# A minibinder on the strands of CsgC

A phenylalanine, the only one at the site, sits among the strands of the curli assembly protein CsgC from Sphingomonadaceae, the target of this 88-residue minibinder. All structures and effects here were computed from predicted complexes, and none was measured.

Target sequence: MGAMRWMILPLAILSGATPMHAKPKPARPVEAVLTPQGDMDVLTVRGLSPVAVTGSYALRVISGAHAGNQAVQRGRVHLAANQPATFVTLRLTQFQSAELTVQIDGQPGYDQRVTPAR

Starting binder: NSENEKVLKQLIITLPANPKAVEASRNTIILSDVPLDKRVRLKLLDANGKPIDLSGVEIERDPEKGKVTLKIKLKPGQTLIVQVVEEQ

Modelled complex:
């Protein structure tokens, strides 16, 4: 319902008459994070939200030579306000890419693509 | 880590033991380029390296394409280790 600019409005009220502080709340409370660990990669789906939310995610991970391995992992998640949570961790070799699809109840869905940093 | 086995493929999936944050998950794992050799085995292990209960686990092998498809439901706190091993 609100425009993207109004996502900042509550913070401006707290800040008084100063110019808009452009660091809005995260628009994506569920995310995938890739962390190298030796000759493997660790892929974690985690969440943090200023308000309590529920939703679901689907994680598609591709690894192996010629994208020969695929894992699709789906879960339903619950986030309490301001409480970080981890939903799944994968450890694998030859990580190629991952795509996270998130649907927070009552909000538009979003996607995140993860590629190796190196 | 058996000296007489070679791990060809490995994937480890862990759901944290917080049932308030995550419910049971559905997993589809597709492994390609799996050799069609009678010395090759699929191992599905828990966090302690013990075989899991296979009731409710769907496993499909496509020997022509060297592909294995695994469908499994995981609960909070569960670890699944998927290995394809070749005996020497």
């Amino acid at each position: 319902m609100g425009a993207m600019r109004w996502m900042i409005l509550p913070l401006a009220i707290l800040s008084g008459a100063t110019p808009m502080h452009a660091k809005p709340k995260p628009a994506r409370p569920v995310e995938a994070v890739l962390t190298p660990q030796g000759d493997m990669d660790v892929l974690t789906v985690r969440g943090l939200s200023p308000v309590a939310v529920t939703g679901s995610y689907a994680l598609r991970v591709i690894s192996g030579a010629h994208a020969g391995n695929q894992a699709v992992q789906r879960g339903r998640v619950h986030l309490a306000a301001n409480q970080p949570a981890t939903f799944v961790t994968l450890r694998l070799t030859q990580f190629q890419s991952a795509e996270l699809t998130v649907q927070i109840d009552g909000q538009p869905g979003y996607d995140q693509r993860v590629t190796p940093a190196r | 880590n058996s000296e007489n086995e070679k791990v060809l493929k490995q994937l480890i999936i862990t759901l944290p033991a917080n049932p308030k944050a995550v419910e049971a998950s559905r997993n589809t794992i597709i492994l390609s380029d799996v050799p069609l050799d009678k010395r090759v085995r699929l191992k599905l292990l828990d966090a302690n390296g013990k075989p899991i209960d296979l009731s409710g686990v769907e496993i499909e092998r496509d020997p022509e394409k060297g592909k294995v498809t695994l469908k499994i439901k995981l609960k909070p706190g569960q670890t699944l280790i998927v290995q394809v091993v070749e005996e020497q």

The binder's first strand paired with target Thr89 and Arg91, its second ran along target Gln70 to Arg74, and the loop between them lay over target Phe87 and His78. Each candidate was built on the current lead, initially the starting binder, and compared with it.

## The connecting loop and its flanking strands

The A21V and E23Q mutant was predicted to bind less avidly than the current lead. Binder Val21 added packing against target Ala85 and Phe87, but Gln23 lost the glutamate's hydrogen bonds to target Arg76 and His78. Removing an acid beside an arginine may have outweighed the extra packing.

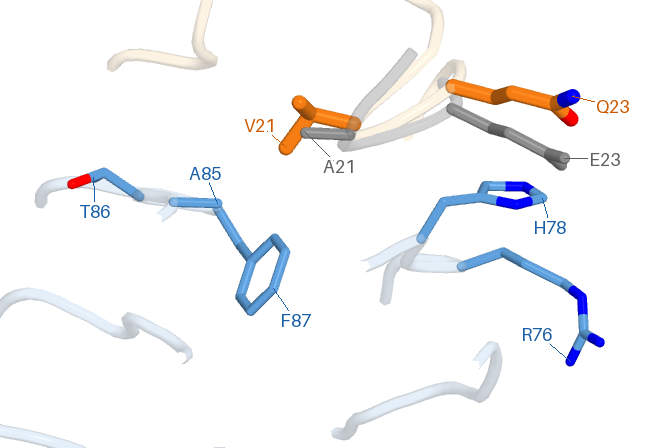
A21V and E23Q near target Arg76, His78 and Phe87, with old side chains gray, new ones orange and target residues blue. Dashes in these pictures mark polar contacts in a single prediction; the text goes by what most predictions agree on, which may be fewer bonds.

With T28I and S32D in place, the modelled target was engaged far worse. Binder Thr28 and Ser32 had made backbone bonds to target Val72 and Gly68, respectively. This candidate had no reliable placement, which left the cause unclear.

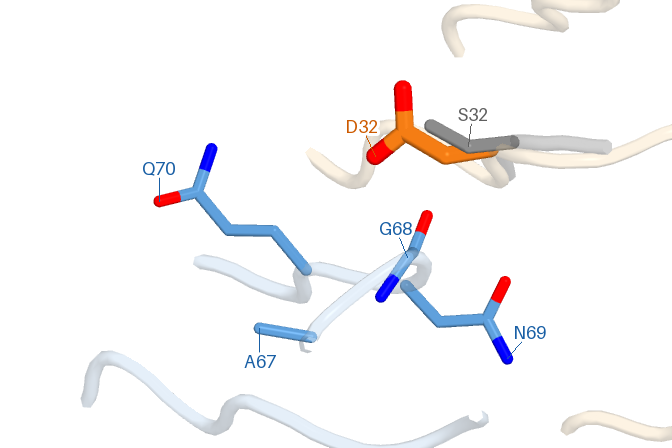
S32D, overlaid on the earlier pose, near target Gly68 and Asn69.

In the I12V and E23D variant, the predicted interaction was greatly weakened. Binder Ile12 had paired with and rested against target Arg91, while Glu23 had held Arg76 and His78. The binder shifted, and neither shorter replacement kept a stable contact, perhaps for lack of reach.

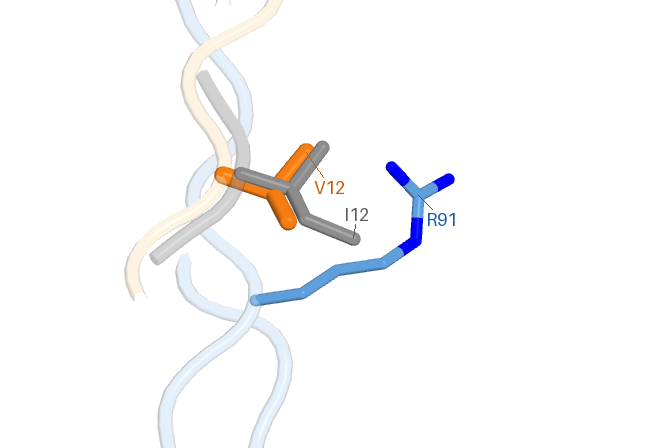
I12V beside target Arg91.

For the binder carrying L15V and P16R, the computed association was strongly disfavored. Binder Pro16 had lain against target Thr86 and Phe87, whereas Arg16 bonded to the Thr89 backbone and Val15 met Leu90. Binder Leu11 and Ile12 lost packing, suggesting that the strand had slipped out of register.

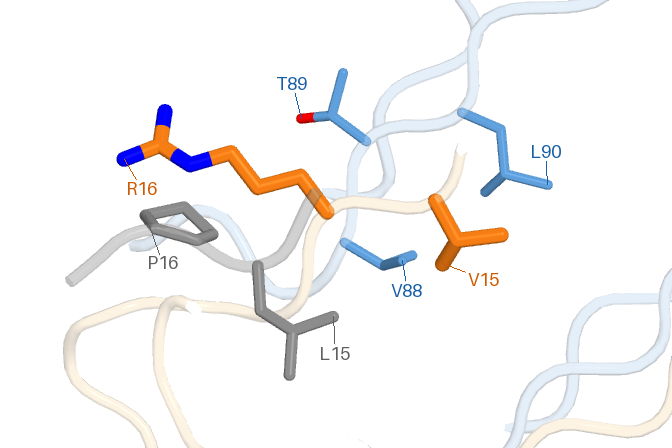
L15V and P16R near target Val88, Thr89 and Leu90, with the old binder overlaid on the new pose.

When K20S and E23D were made, the binder was predicted to bind much worse. Binder position 20 lost only a glancing touch with target His78. Asp23 still leaned on target Arg76 but lacked the glutamate's hydrogen bonds, so charge alone seemed insufficient there.

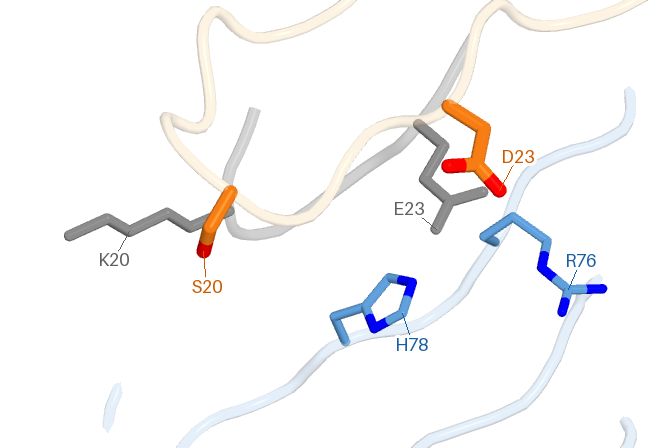
K20S and E23D near target Arg76 and His78.

## Along the paired strands

The K9N and I29V variant was expected to bind on par with the current lead, and was not kept. Binder Asn9 gave up the lysine's packing on target Asn69, while Gln10 gained a backbone bond to target Thr93. Position 29 only skimmed target Gln70 and Ala71 with either side chain.

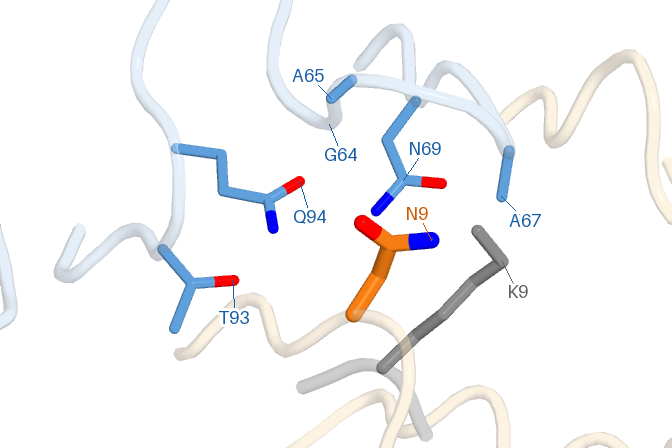
K9N near target Asn69, Thr93 and Gln94.

The I13R and L31M mutant was predicted to bind far less avidly. Binder Ile13 had packed against target Leu90, and Leu31 against Asn69. No dependable pose emerged, plausibly because a charge suited the leucine's nonpolar surface poorly.

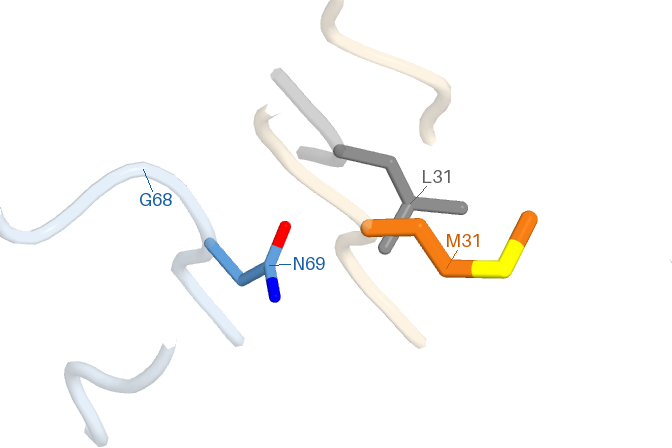
L31M, overlaid on the earlier pose, near target Gly68 and Asn69.

With P16I and I30H in place, predicted engagement was much poorer. These substitutions replaced the binder's proline over target Phe87 and its isoleucine paired with Gln70. Proline's rigidity may have shaped the loop, but the model was too uncertain to separate the two effects.

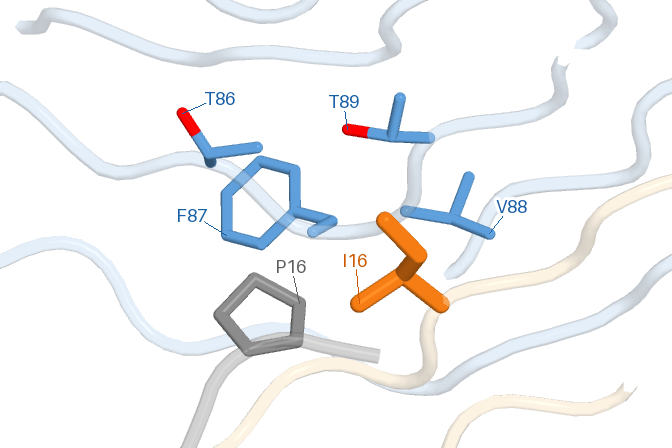
P16I, overlaid on the earlier pose, near target Thr86 and Phe87.

In the I13Q and E23Q variant, the computed interaction was severely weakened, and the binder could not be placed with confidence. E23Q had cost less in its earlier pairing, which cast suspicion on a polar glutamine replacing the isoleucine against target Leu90.

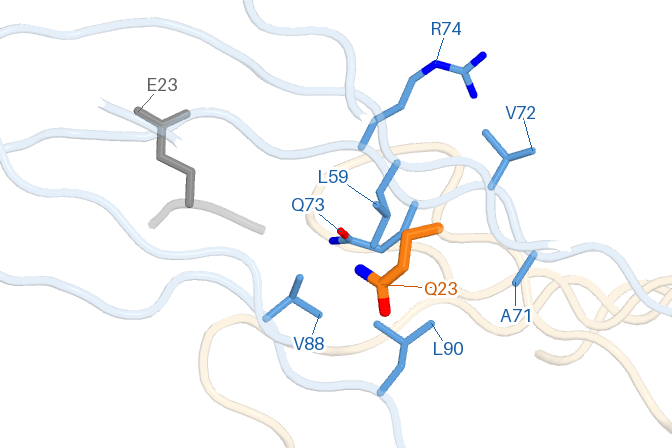
E23Q, overlaid on the earlier pose, with target Gln73, Arg74, Val88 and Leu90 among the residues drawn.

For the binder carrying Q10M and K20H, the predicted association matched the current lead's, which stayed in place. Binder Met10 packed against target Met40 and made backbone bonds to Thr93, without evident net benefit. His20, like the lysine, only grazed target His78.

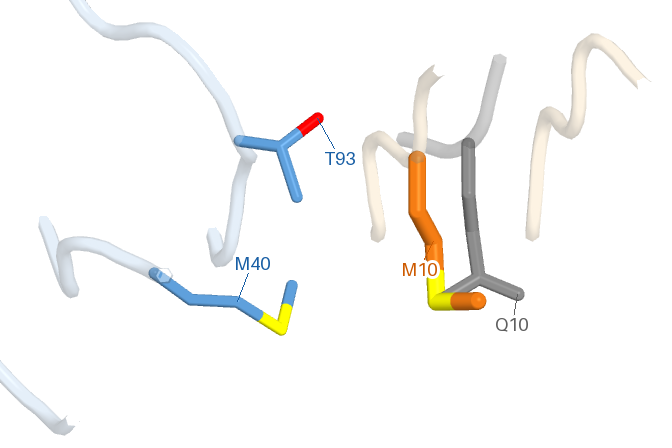
Q10M near target Met40 and Thr93.

When L11F and L31E were made, modelled binding became much worse. Binder Phe11 kept the leucine's contact with target Leu92 but traded Leu90 for Ala71, and Glu31 left target Asn69 for a salt bridge with Arg74. Binder Glu23 lost its hydrogen bonds, so the new bridge probably reflected a displaced strand.

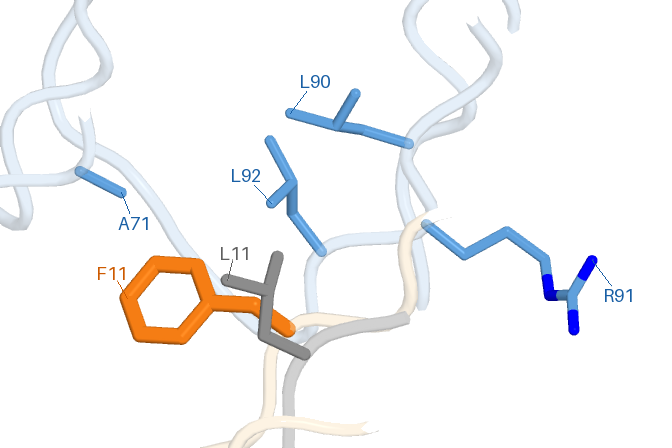
L11F near target Ala71, Leu90 and Leu92.

The K9S and R26E variant was expected to bind more strongly, and became the current lead. Binder Glu26 kept the backbone bond to target Arg74 and may have relieved repulsion between the arginines, though no salt bridge appeared. Ser9 only brushed target Asn69, while binder Gln10 bonded to target Thr93, and Asp33 to the Ala65 and His66 backbone. Binder Ala21 and Glu23 lost backbone bonds, and neither substitution could be credited alone.

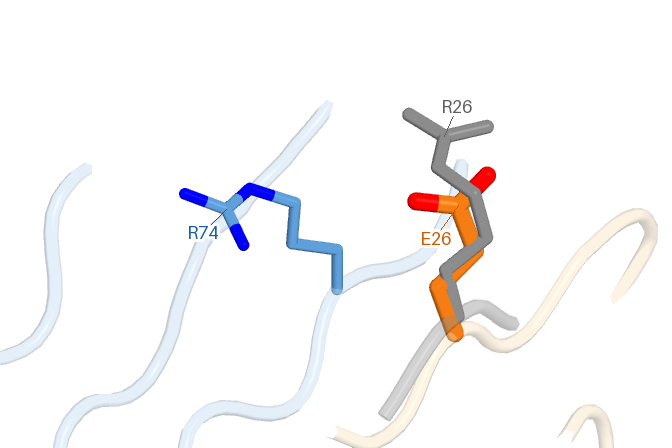
R26E beside target Arg74.

The I13D and L31F mutant was predicted to bind far less avidly than the current lead, with no trustworthy pose. It replaced the binder's contacts with target Leu90 and Asn69. Like arginine and glutamine, aspartate was probably too polar at position 13, although each came with a second substitution.

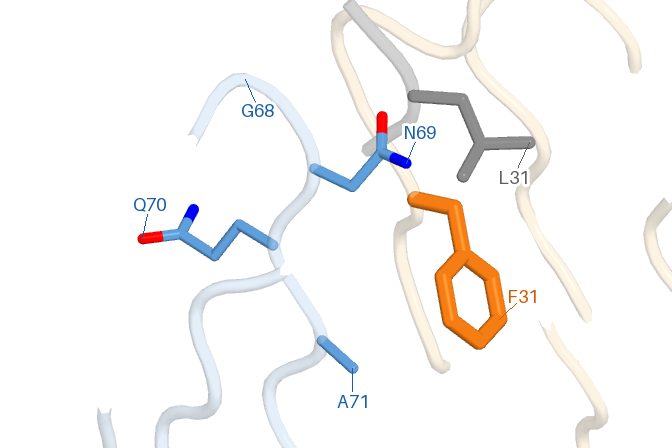
L31F, overlaid on the earlier pose, near target Asn69 and Gln70.

## The ends of the site and the surrounding scaffold

With S9E and Q10K in place, the target was engaged better in the prediction, and this candidate became the current lead. Binder Glu9 hydrogen-bonded to target Thr93, which the shorter serine had only skirted. Lys10 kept the backbone bonds to Thr93 and added packing against target Met40, presumably through its aliphatic stem. Binder Ala21 and Glu23 also recovered their backbone bonds to target His78 and Arg76.

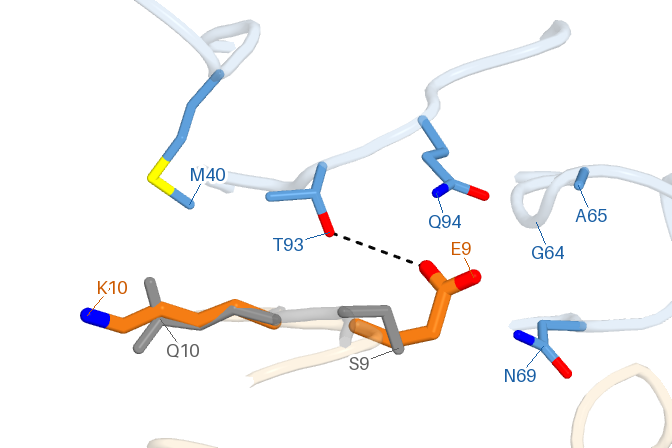
S9E and Q10K near target Met40, Asn69 and Thr93.

In the A17P and N48G variant, the predicted interaction was weakened. Neither binder loop position held the target before or after, yet Glu9 lost its bond to target Thr93 and Glu23 its backbone bond to Arg76. Altered loop flexibility was a possible indirect cause.

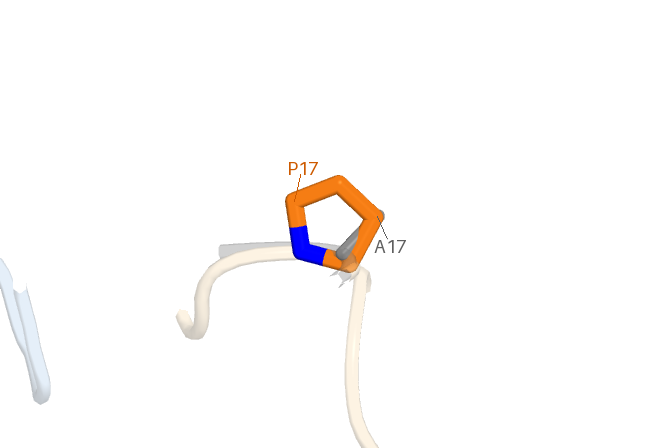
A17P, with no target residue close enough to draw.

For the binder carrying K20H and I59V, the modelled association was disfavored. Binder His20 still only grazed target His78, and position 59 remained off the interface. Binder Glu9 switched from target Thr93 to Asn69, and Ala21 and Glu23 lost backbone bonds, for no evident local reason.

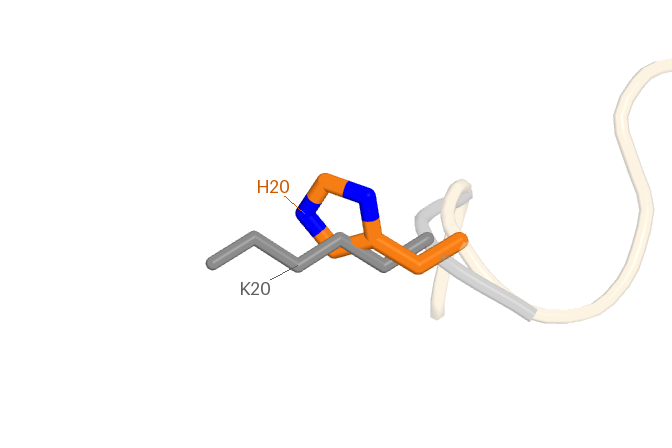
K20H, with no target residue near enough to show.

When K20H and N48G were made, the binder was predicted to bind worse. Neither substitution changed its own contacts. Binder Ala21 gained packing on target Phe87, but Glu9 released target Thr93, and Asp33 released Gly64 and Ala65. The route to these distant losses was unclear.

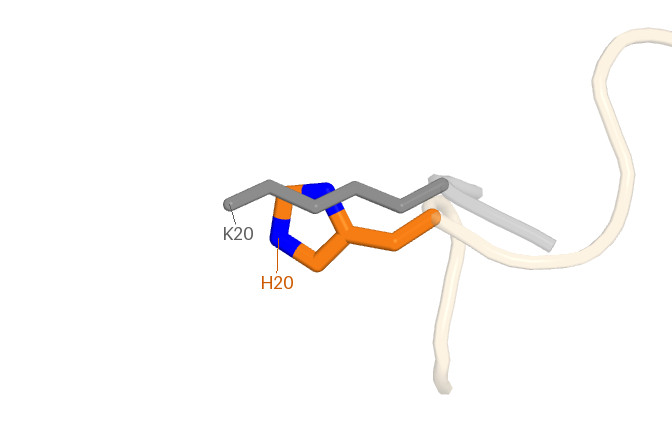
K20H, with no target residue within drawing range.

The K20H and S32D variant was expected to show weaker binding. Binder Asp32 kept the backbone bonds to target Gly68 and Asn69 but lost the serine's close fit against Gly68, perhaps through its size or charge. His20 stayed marginal, and binder Glu9 and Asp33 suffered the same losses as in the preceding candidate.

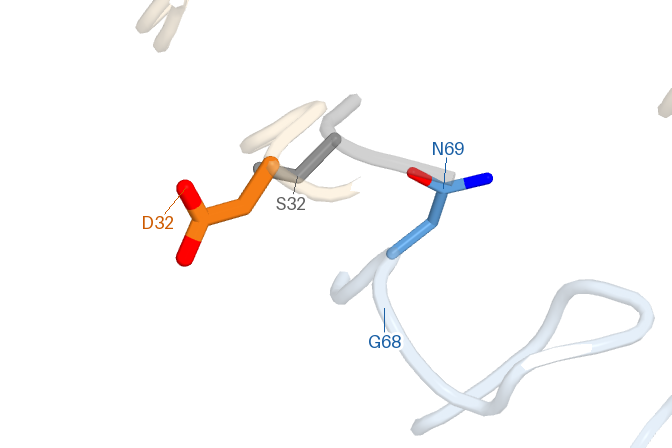
S32D near target Gly68 and Asn69.

The N1M and I52L mutant was predicted to bind less avidly. Both binder positions stayed clear of the target. Glu9 again lost its bond to target Thr93, but the contacts did not explain why.

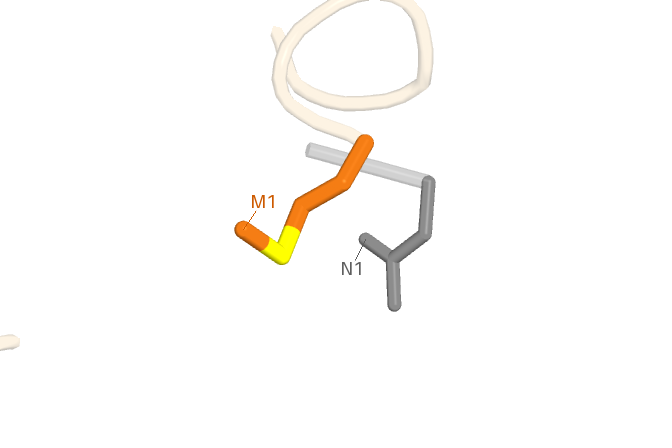
N1M, with no target residue close enough to draw.

## What the target wants

The best design carried K9E, Q10K and R26E relative to the start. It was predicted to bind better than the starting binder, with a confidently modelled interface.

Final binder: NSENEKVLEKLIITLPANPKAVEASENTIILSDVPLDKRVRLKLLDANGKPIDLSGVEIERDPEKGKVTLKIKLKPGQTLIVQVVEEQ

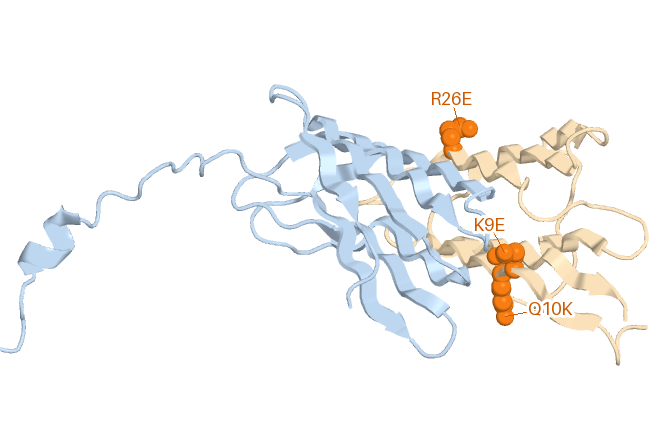
The final complex, with the target pale blue, the binder pale orange and side chains that differ from the start as orange spheres.

The predictions favored two binder strands held in register, one paired with target Thr89, Arg91 and Thr93, the other with Gln70, Val72 and Arg74. They favored aliphatic side chains at binder positions 11 to 13, with Leu11 and Ile13 against target Leu90 and Ile12 against Arg91. Binder Pro16 and Val22 covered target Phe87, while Leu31 and a small Ser32 fitted target Asn69 and Gly68.

The preferred polar residues were binder Glu23 at target Arg76 and His78, Glu26 opposite Arg74, and Glu9 reaching Thr93, with Lys10 lying against Met40.

Since substitutions always came in pairs, these preferences remained inferences. The predictions argued against polar residues at binder position 13, shortening or neutralizing Glu23, replacing Pro16 or Leu31, and aspartate at position 32. Even substitutions away from the interface came with weaker predicted binding.